Client: The site on the endoribonuclease YbeY from Wohlfahrtiimonas mixes acidic side chains, hydrophobic patches and exposed loop backbone. How can a 66-residue minibinder cover the greasy parts without stranding polar groups?

The target sequence is: MSDLVLDVQNASTHPSIPTDDQLAIWVNNALSFIAIDEPTVELTIRFADDEEIQALNHTYRAKDKPTNVLSFPSTCNLPESDVYFLGDLIICLSVVEAEAIEQEKTFDHHLAHMVTHGVLHLLGYDHIIDEEAEEMESLEIEILEALSIKNPYEI

The starting binder is: MASSSSRSSTERRFIRIAAYALILFEQGKISAEELRTLFSKLAEARDLPNFLDLRFWLREIIRRSQ

A model of the two together, with the target as the first chain:
Amino acid sequence: MSDLVLDVQNASTHPSIPTDDQLAIWVNNALSFIAIDEPTVELTIRFADDEEIQALNHTYRAKDKPTNVLSFPSTCNLPESDVYFLGDLIICLSVVEAEAIEQEKTFDHHLAHMVTHGVLHLLGYDHIIDEEAEEMESLEIEILEALSIKNPYEI
Amino acid sequence: MASSSSRSSTERRFIRIAAYALILFEQGKISAEELRTLFSKLAEARDLPNFLDLRFWLREIIRRSQ
Repeated sequence: MSDLVLDVQNASTHPSIPTDDQLAIWVNNALSFIAIDEPTVELTIRFADDEEIQALNHTYRAKDKPTNVLSFPSTCNLPESDVYFLGDLIICLSVVEAEAIEQEKTFDHHLAHMVTHGVLHLLGYDHIIDEEAEEMESLEIEILEALSIKNPYEI
Repeated sequence: MASSSSRSSTERRFIRIAAYALILFEQGKISAEELRTLFSKLAEARDLPNFLDLRFWLREIIRRSQ
């Protein structure tokens, strides 16, 4: 079982930044479904406002608009390291909050889903084609069920 | 404002990127000129967006060399 080193960066003015302990619960839950050989896993979660995440989304995804989560997997993991650097998640809480309201979910449940979703992306899961989307969504459902969060893909 | 753990994370990022670039240089996957440019950029990196730019730049060099 890998130890988690969670680097939380608050670059957001949003009033409802989750605690480091809460973030660690969500991330460790997701990682418990994945086999990682290294004794330590490192992840950065950065909370940003609309302007910052929009600029990143524009630069790296060619989409000039805010989004809920951006995932930047590490390509710089060193051989022989005891630390697996997963990468970086950038989260815009104002977008997550707006989506939670629209989808009639609690803020915490929707945020847990976004963190889970981001972690799976950092691990190489994708949902661009239908087959990949079904595999990733099925795993998300299992991970969120362990948190007592209902399947986010049900109508 | 960044927390004290962000400062420690900054040092880890610096070291990780620098070590990775040296390995790529030893493997012949980046040139001495590219290594020099990377260290110049790394000396100026201060926050996550700066480090993301460096990682993307390096990834593009590797992709083109394949």

Consultant: Every structure and change in binding here is a computational prediction, not an observation. Residues are the binder's unless I assign them to the target. Initially, helix 1 sets arginines against target E42 and D88 and follows the target's T75–P79 loop. Helix 3 covers target Y60, F72 and I90, and also reaches target D88. Each mutant is made from, and compared with, the best design so far, the incumbent.

Client: What does S3→V/R13→G/R16→A/R59→Q do?

Consultant: It ranks far lower, with no reliable binding arrangement. R13 and R16 give up salt bridges to target D88 and E42, and glycine may weaken helix 1, but these effects cannot be separated.

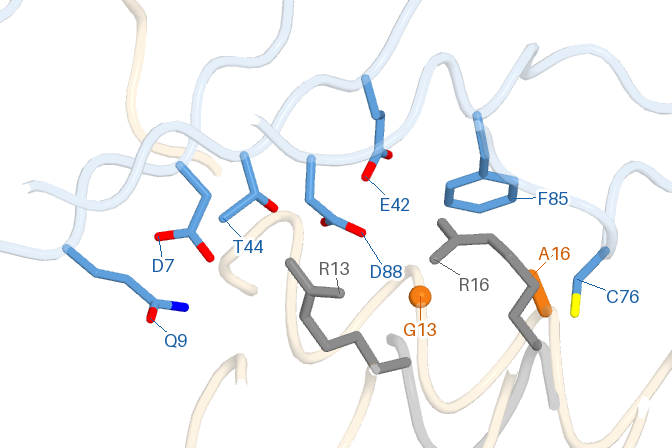
R16→A and R13→G near target E42, T44, F85 and D88, with old side chains gray, new ones orange and target residues blue. These views use one predicted model apiece and draw its polar contacts as dashes; the description keeps to bonds found in a majority of the models.

Client: And S6→K/S9→H/L48→F/R55→V?

Consultant: Predicted affinity is about the same. F48 keeps leucine's contacts, and H9 hydrogen-bonds to target E42 instead of D7. V55 loses arginine's bonds to the target backbone and D88, a loss the other substitutions may offset.

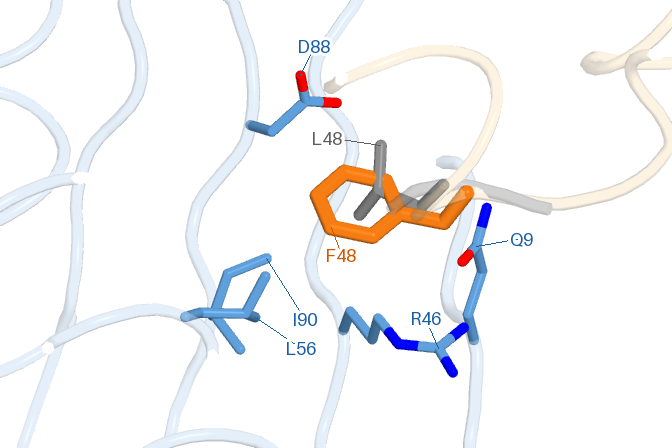
L48→F beside target R46, D88 and I90.

Client: What about Y20→A/F56→Q?

Consultant: This mutant ranks far lower and cannot be placed with confidence. Y20 lies along the target's T75–L78 stretch and F56 against target Y60 and F72, so removing both rings probably costs each helix buried surface.

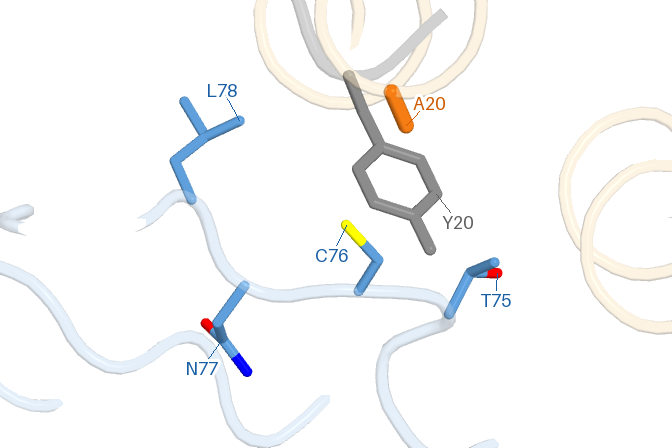
Y20→A beside target T75, C76 and L78.

Client: How does R16→F/L48→I fare?

Consultant: Predicted affinity is much lower, and no dependable complex emerges. Phenylalanine cannot replace R16's salt bridge to target E42, and isoleucine may fit differently against target R46, D88 and I90. Either could be responsible.

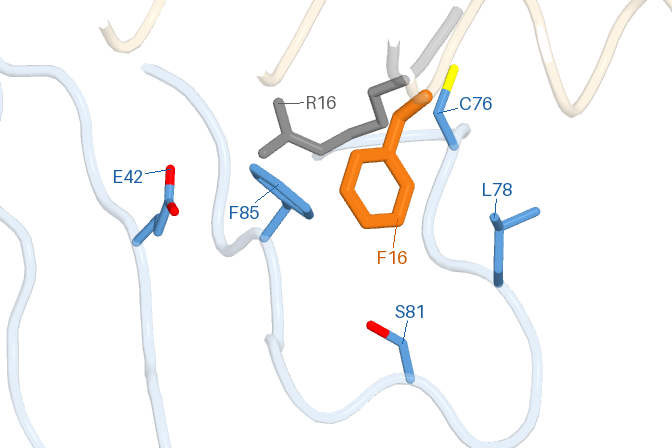
R16→F near target E42, C76 and F85.

Client: And I23→R/R59→K?

Consultant: It ranks higher and becomes the incumbent. Where I23 touches target P79, R23 lies against target L78 and forms a salt bridge with target E80. K59 loses arginine's contact with target T75, so the new charge pair is the likelier benefit, though it is not isolated.

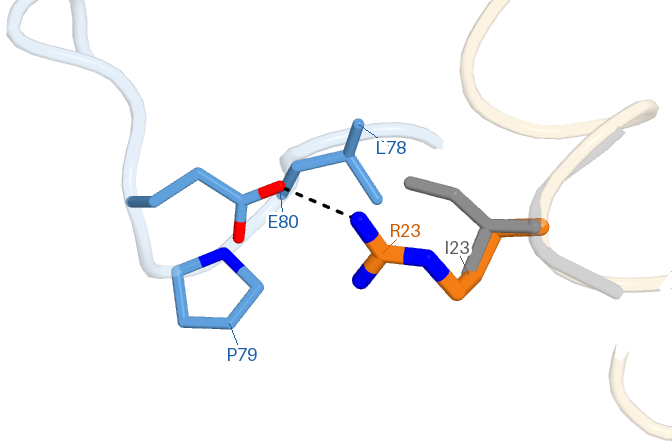
I23→R beside target L78, P79 and E80.

Client: What comes of Y20→F/I30→M?

Consultant: The ranking hardly moves, so the incumbent stays. F20 loses the hydrogen bond to the backbone of target T75 but rests on target C76 and L78, suggesting that the ring matters more than the hydroxyl. Position 30 stays out of contact.

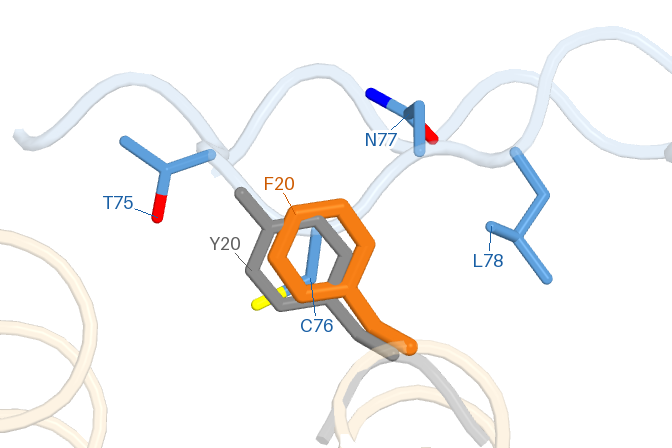
Y20→F against target T75, C76 and L78.

Client: And R13→Y/F56→W?

Consultant: Predicted affinity is far lower. Y13 hydrogen-bonds to target D88 but loses the salt bridge there and the bond to target T44. W56 no longer holds target Y60 and F72, perhaps because it is too bulky. R23's bridge to target E80 also disappears.

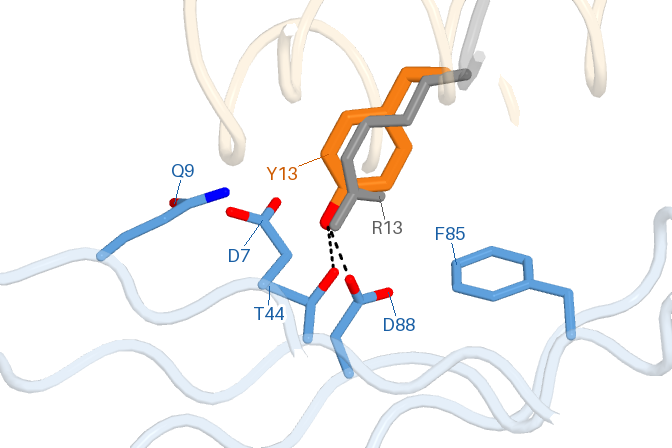
R13→Y near target D7, T44 and D88.

Client: What about A19→L/Y20→M/L48→V/L52→M?

Consultant: It ranks much lower, without a trustworthy docked structure. Y20's ring leaves the target loop, and the leucines covering target I90, Y60 and F72 change shape. All the replacements are hydrophobic, so greasiness alone seems insufficient.

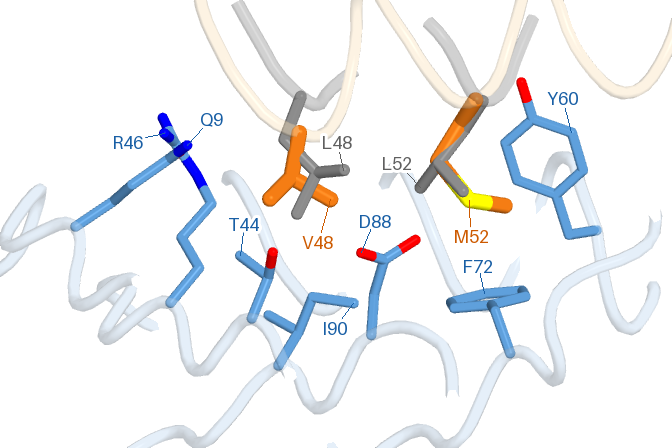
L48→V and L52→M among target R46, Y60, F72 and I90.

Client: How does L48→M/R55→H compare?

Consultant: It ranks lower. M48 keeps leucine's partners and adds target Q9 and T44. H55, however, merely leans on target T75, whereas arginine bonds to target D88 and the backbone of target F72 and P73. That loss plausibly outweighs the additions.

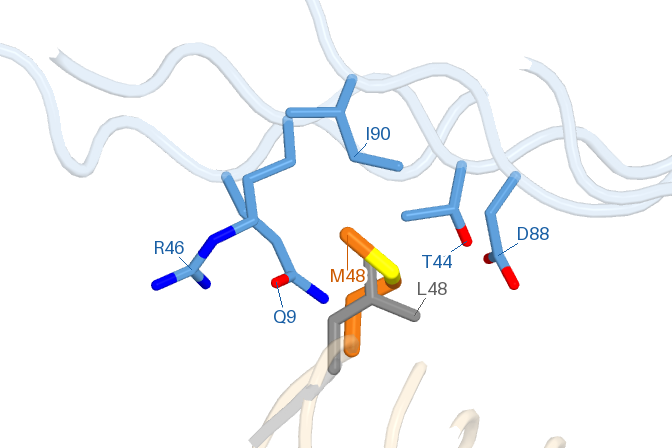
L48→M near target Q9, T44, R46 and D88.

Client: And S5→P/L52→I/D53→A/F56→H?

Consultant: Predicted affinity is higher, and all four substitutions enter the incumbent. I52 still covers target Y60 and F72, while H56 keeps only the former. A53 loses a backbone hydrogen bond to target Y60, and P5 makes no lasting contact. R55 gains a contact with target C76, but the contacts do not readily explain the improvement.

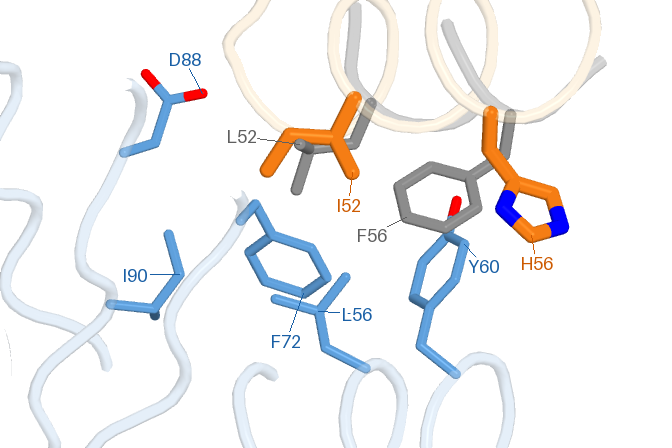
L52→I and F56→H beside target Y60 and F72.

Client: What does R13→F/A53→K do?

Consultant: It ranks about level and is not kept. F13 rests on target T44, giving up a hydrogen bond there and salt bridges to target D7 and D88, so that charge appears dispensable. K53, like alanine, only grazes target Y60.

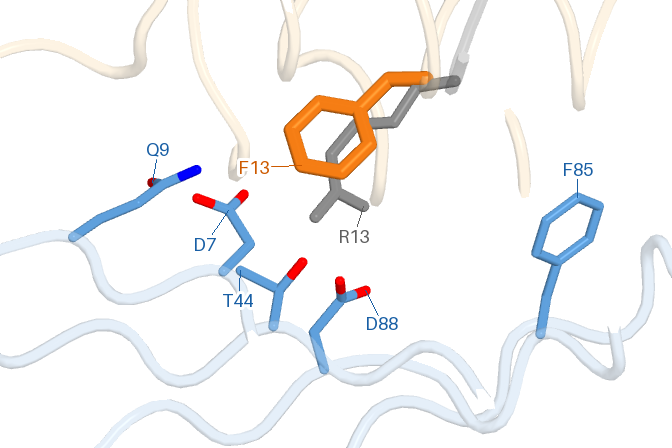
R13→F near target D7, T44 and D88.

Client: And R13→H/R16→I?

Consultant: Predicted affinity is essentially unchanged, and the incumbent stands. Both arginines' salt bridges go, but H13 keeps the hydrogen bond to target T44 and I16 stays against target F85. Part of R16's value may therefore be nonpolar contact.

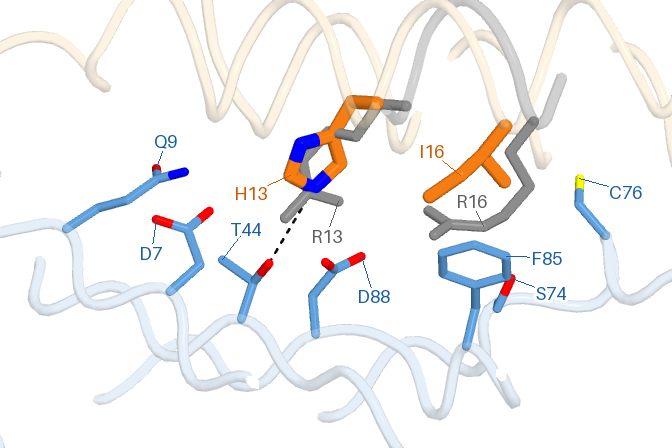
R13→H and R16→I near target T44, F85 and D88.

Client: What about S9→H/R13→M?

Consultant: This pair ranks higher and is carried forward. H9 lies against target D7, where serine hydrogen-bonds, and takes over R13's bond to target T44. M13 trades salt bridges for contact with target F85, which R55 now touches too. Dividing polar and hydrophobic work this way may suit the mixed strand surface, though neither substitution earns the credit alone.

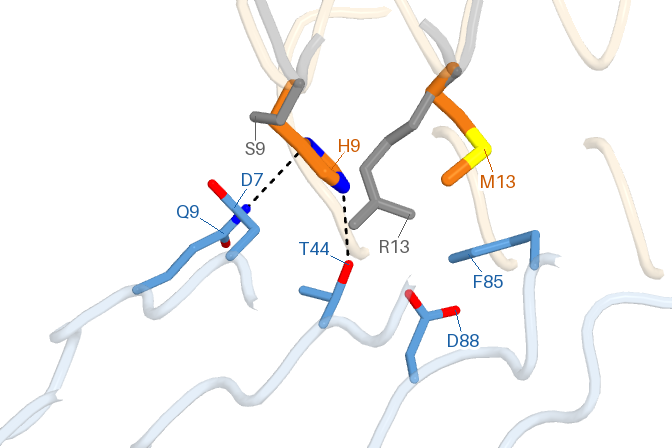
R13→M and S9→H near target D7, T44 and F85.

Client: How does F14→Q/R55→D fare?

Consultant: Predicted affinity is lower. Position 14 has no stable contact either way. R55 bonds to the backbone of target F72, P73 and S74 and pairs with target D88; D55 bonds to target T75 instead, and R16's bridge to target E42 is lost. A carboxylate probably suits this acidic neighborhood poorly.

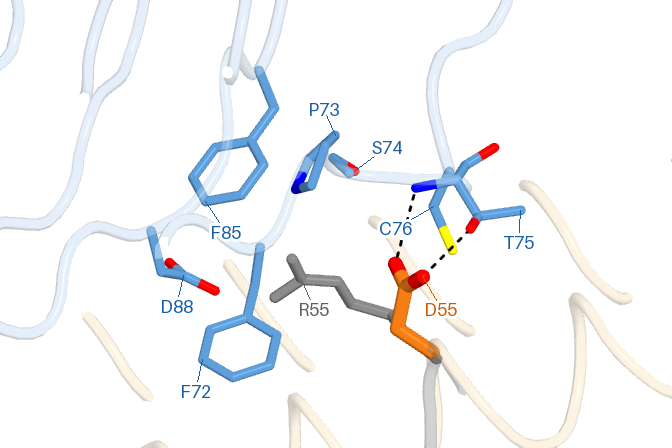
R55→D among target F72, P73, S74, T75 and D88.

Client: And Y20→F/R55→D?

Consultant: It also ranks lower. F20 stays on the target loop without its hydrogen bond, D55 again swaps arginine's network for target T75, and M13 and R16 lose target F85 and E42, respectively. The shared aspartate is the likely cause.

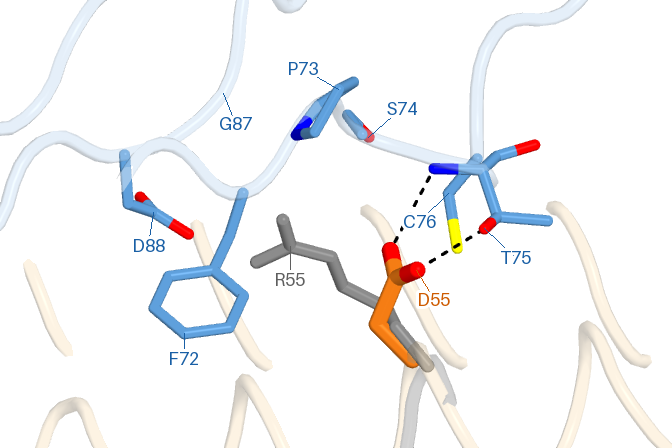
R55→D near target S74, T75, C76 and D88.

Client: What about A18→S/Y20→F?

Consultant: It roughly ties with the incumbent, which stays. Position 18 makes no steady contact, and F20 covers target T75, C76 and L78 without tyrosine's hydrogen bond. This tolerance further implicates D55 in the previous mutant.

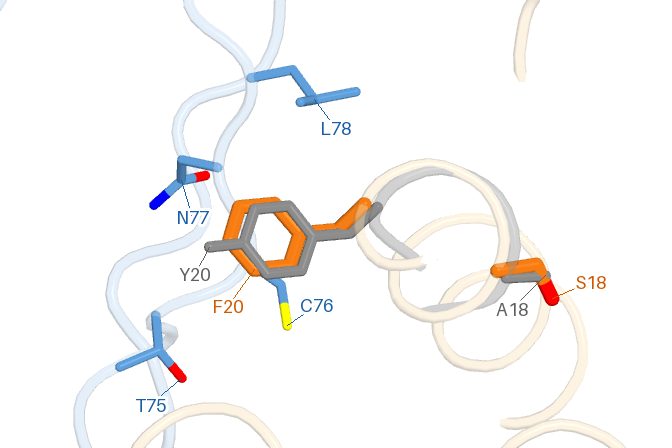
Y20→F and A18→S, with target T75, C76 and L78.

Client: And R16→E/R23→W/I52→L/A53→V?

Consultant: Predicted affinity is far lower, and the binder's placement is uncertain. The salt bridges to target E42 and E80 cannot form, and E16 may repel the former. The substitutions near target Y60 could also contribute.

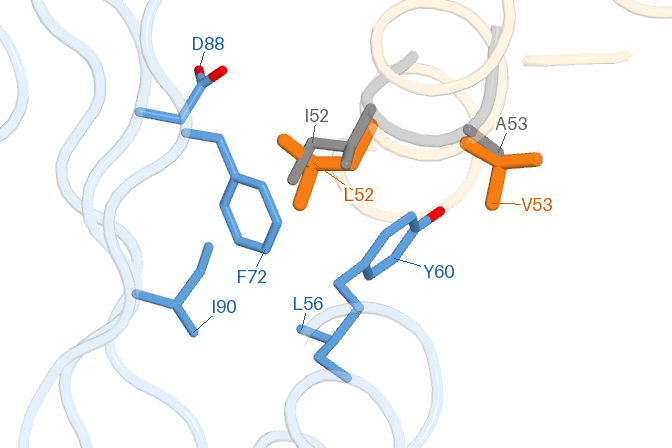
I52→L and A53→V near target Y60, F72 and D88.

Client: What does R23→H/L48→Q/I52→V/R55→L do?

Consultant: It ranks much lower, with no convincing bound structure. It removes the arginines that pair with target E80 and D88, makes position 48 polar and shrinks the side chain over target Y60 and F72. The losses may well compound.

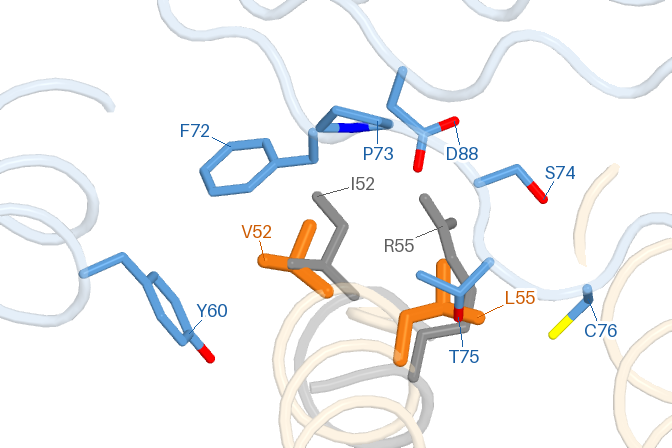
R55→L and I52→V near target Y60, F72, P73 and D88.

Client: And L48→W/H56→F?

Consultant: Predicted affinity is about equal, so neither is adopted. W48 keeps target R46 and D88, hydrogen-bonds to the latter, and trades target T44 for target Q9, L56, F72 and I90. F56 touches target Y60 as histidine does, while H9's hydrogen bond moves from target T44 to D7. Broader contact need not raise the ranking.

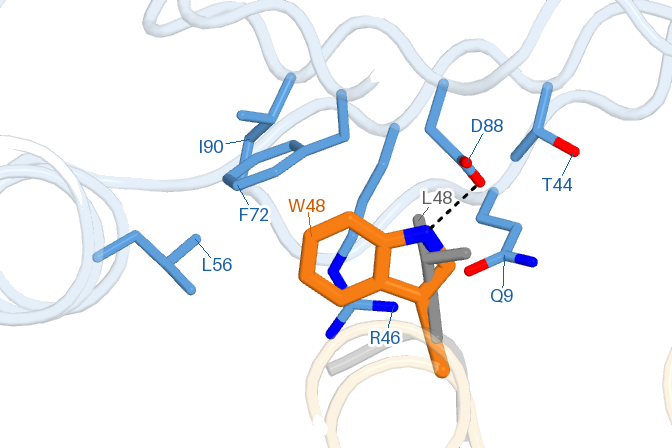
L48→W among target Q9, R46, L56, F72, D88 and I90.

Client: Which design is best overall?

Consultant: The incumbent carrying S5→P/S9→H/R13→M/I23→R/L52→I/D53→A/F56→H/R59→K. It ranks far higher than the start, with a confidently predicted interface.

Its sequence is: MASSPSRSHTERMFIRIAAYALRLFEQGKISAEELRTLFSKLAEARDLPNFIALRHWLKEIIRRSQ

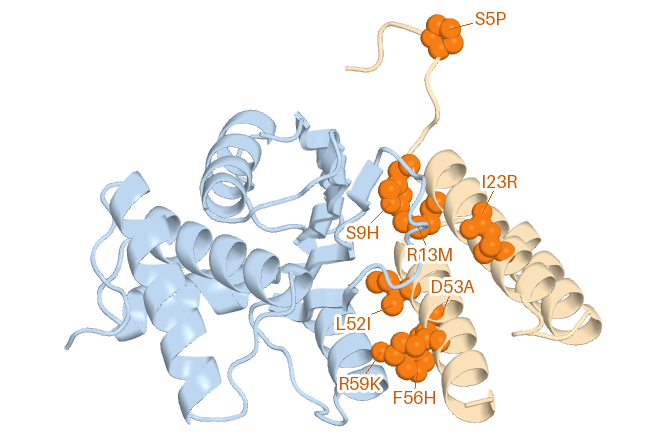
The whole final complex, with the target pale blue, the binder pale orange and side chains that differ from the start as orange spheres.

Client: So what does this target want from a binder?

Consultant: On helix 1, the predictions favor histidine at 9 for target T44, together with methionine at 13 for target F85. They favor an aromatic ring at 20 along the target loop, with the hydroxyl optional, and arginine at 23 for target E80. R12 and R16 pair with target E42, although R12 is never varied and isoleucine at 16 is tolerated in one combination.

On helix 3, they favor arginine at 55, bonding to both the target backbone and target D88, though valine holds level in one mutant. Position 48 suits leucine or a large aromatic. Isoleucine at 52 covers target Y60 and F72, with histidine or phenylalanine at 56 alongside.

They disfavor aspartate at 55 and, less certainly, glycine at 13, glutamate at 16, loss of the ring at 20, β-branched or polar residues at 48 and tryptophan at 56. These substitutions always come with others, so each warning is an inference.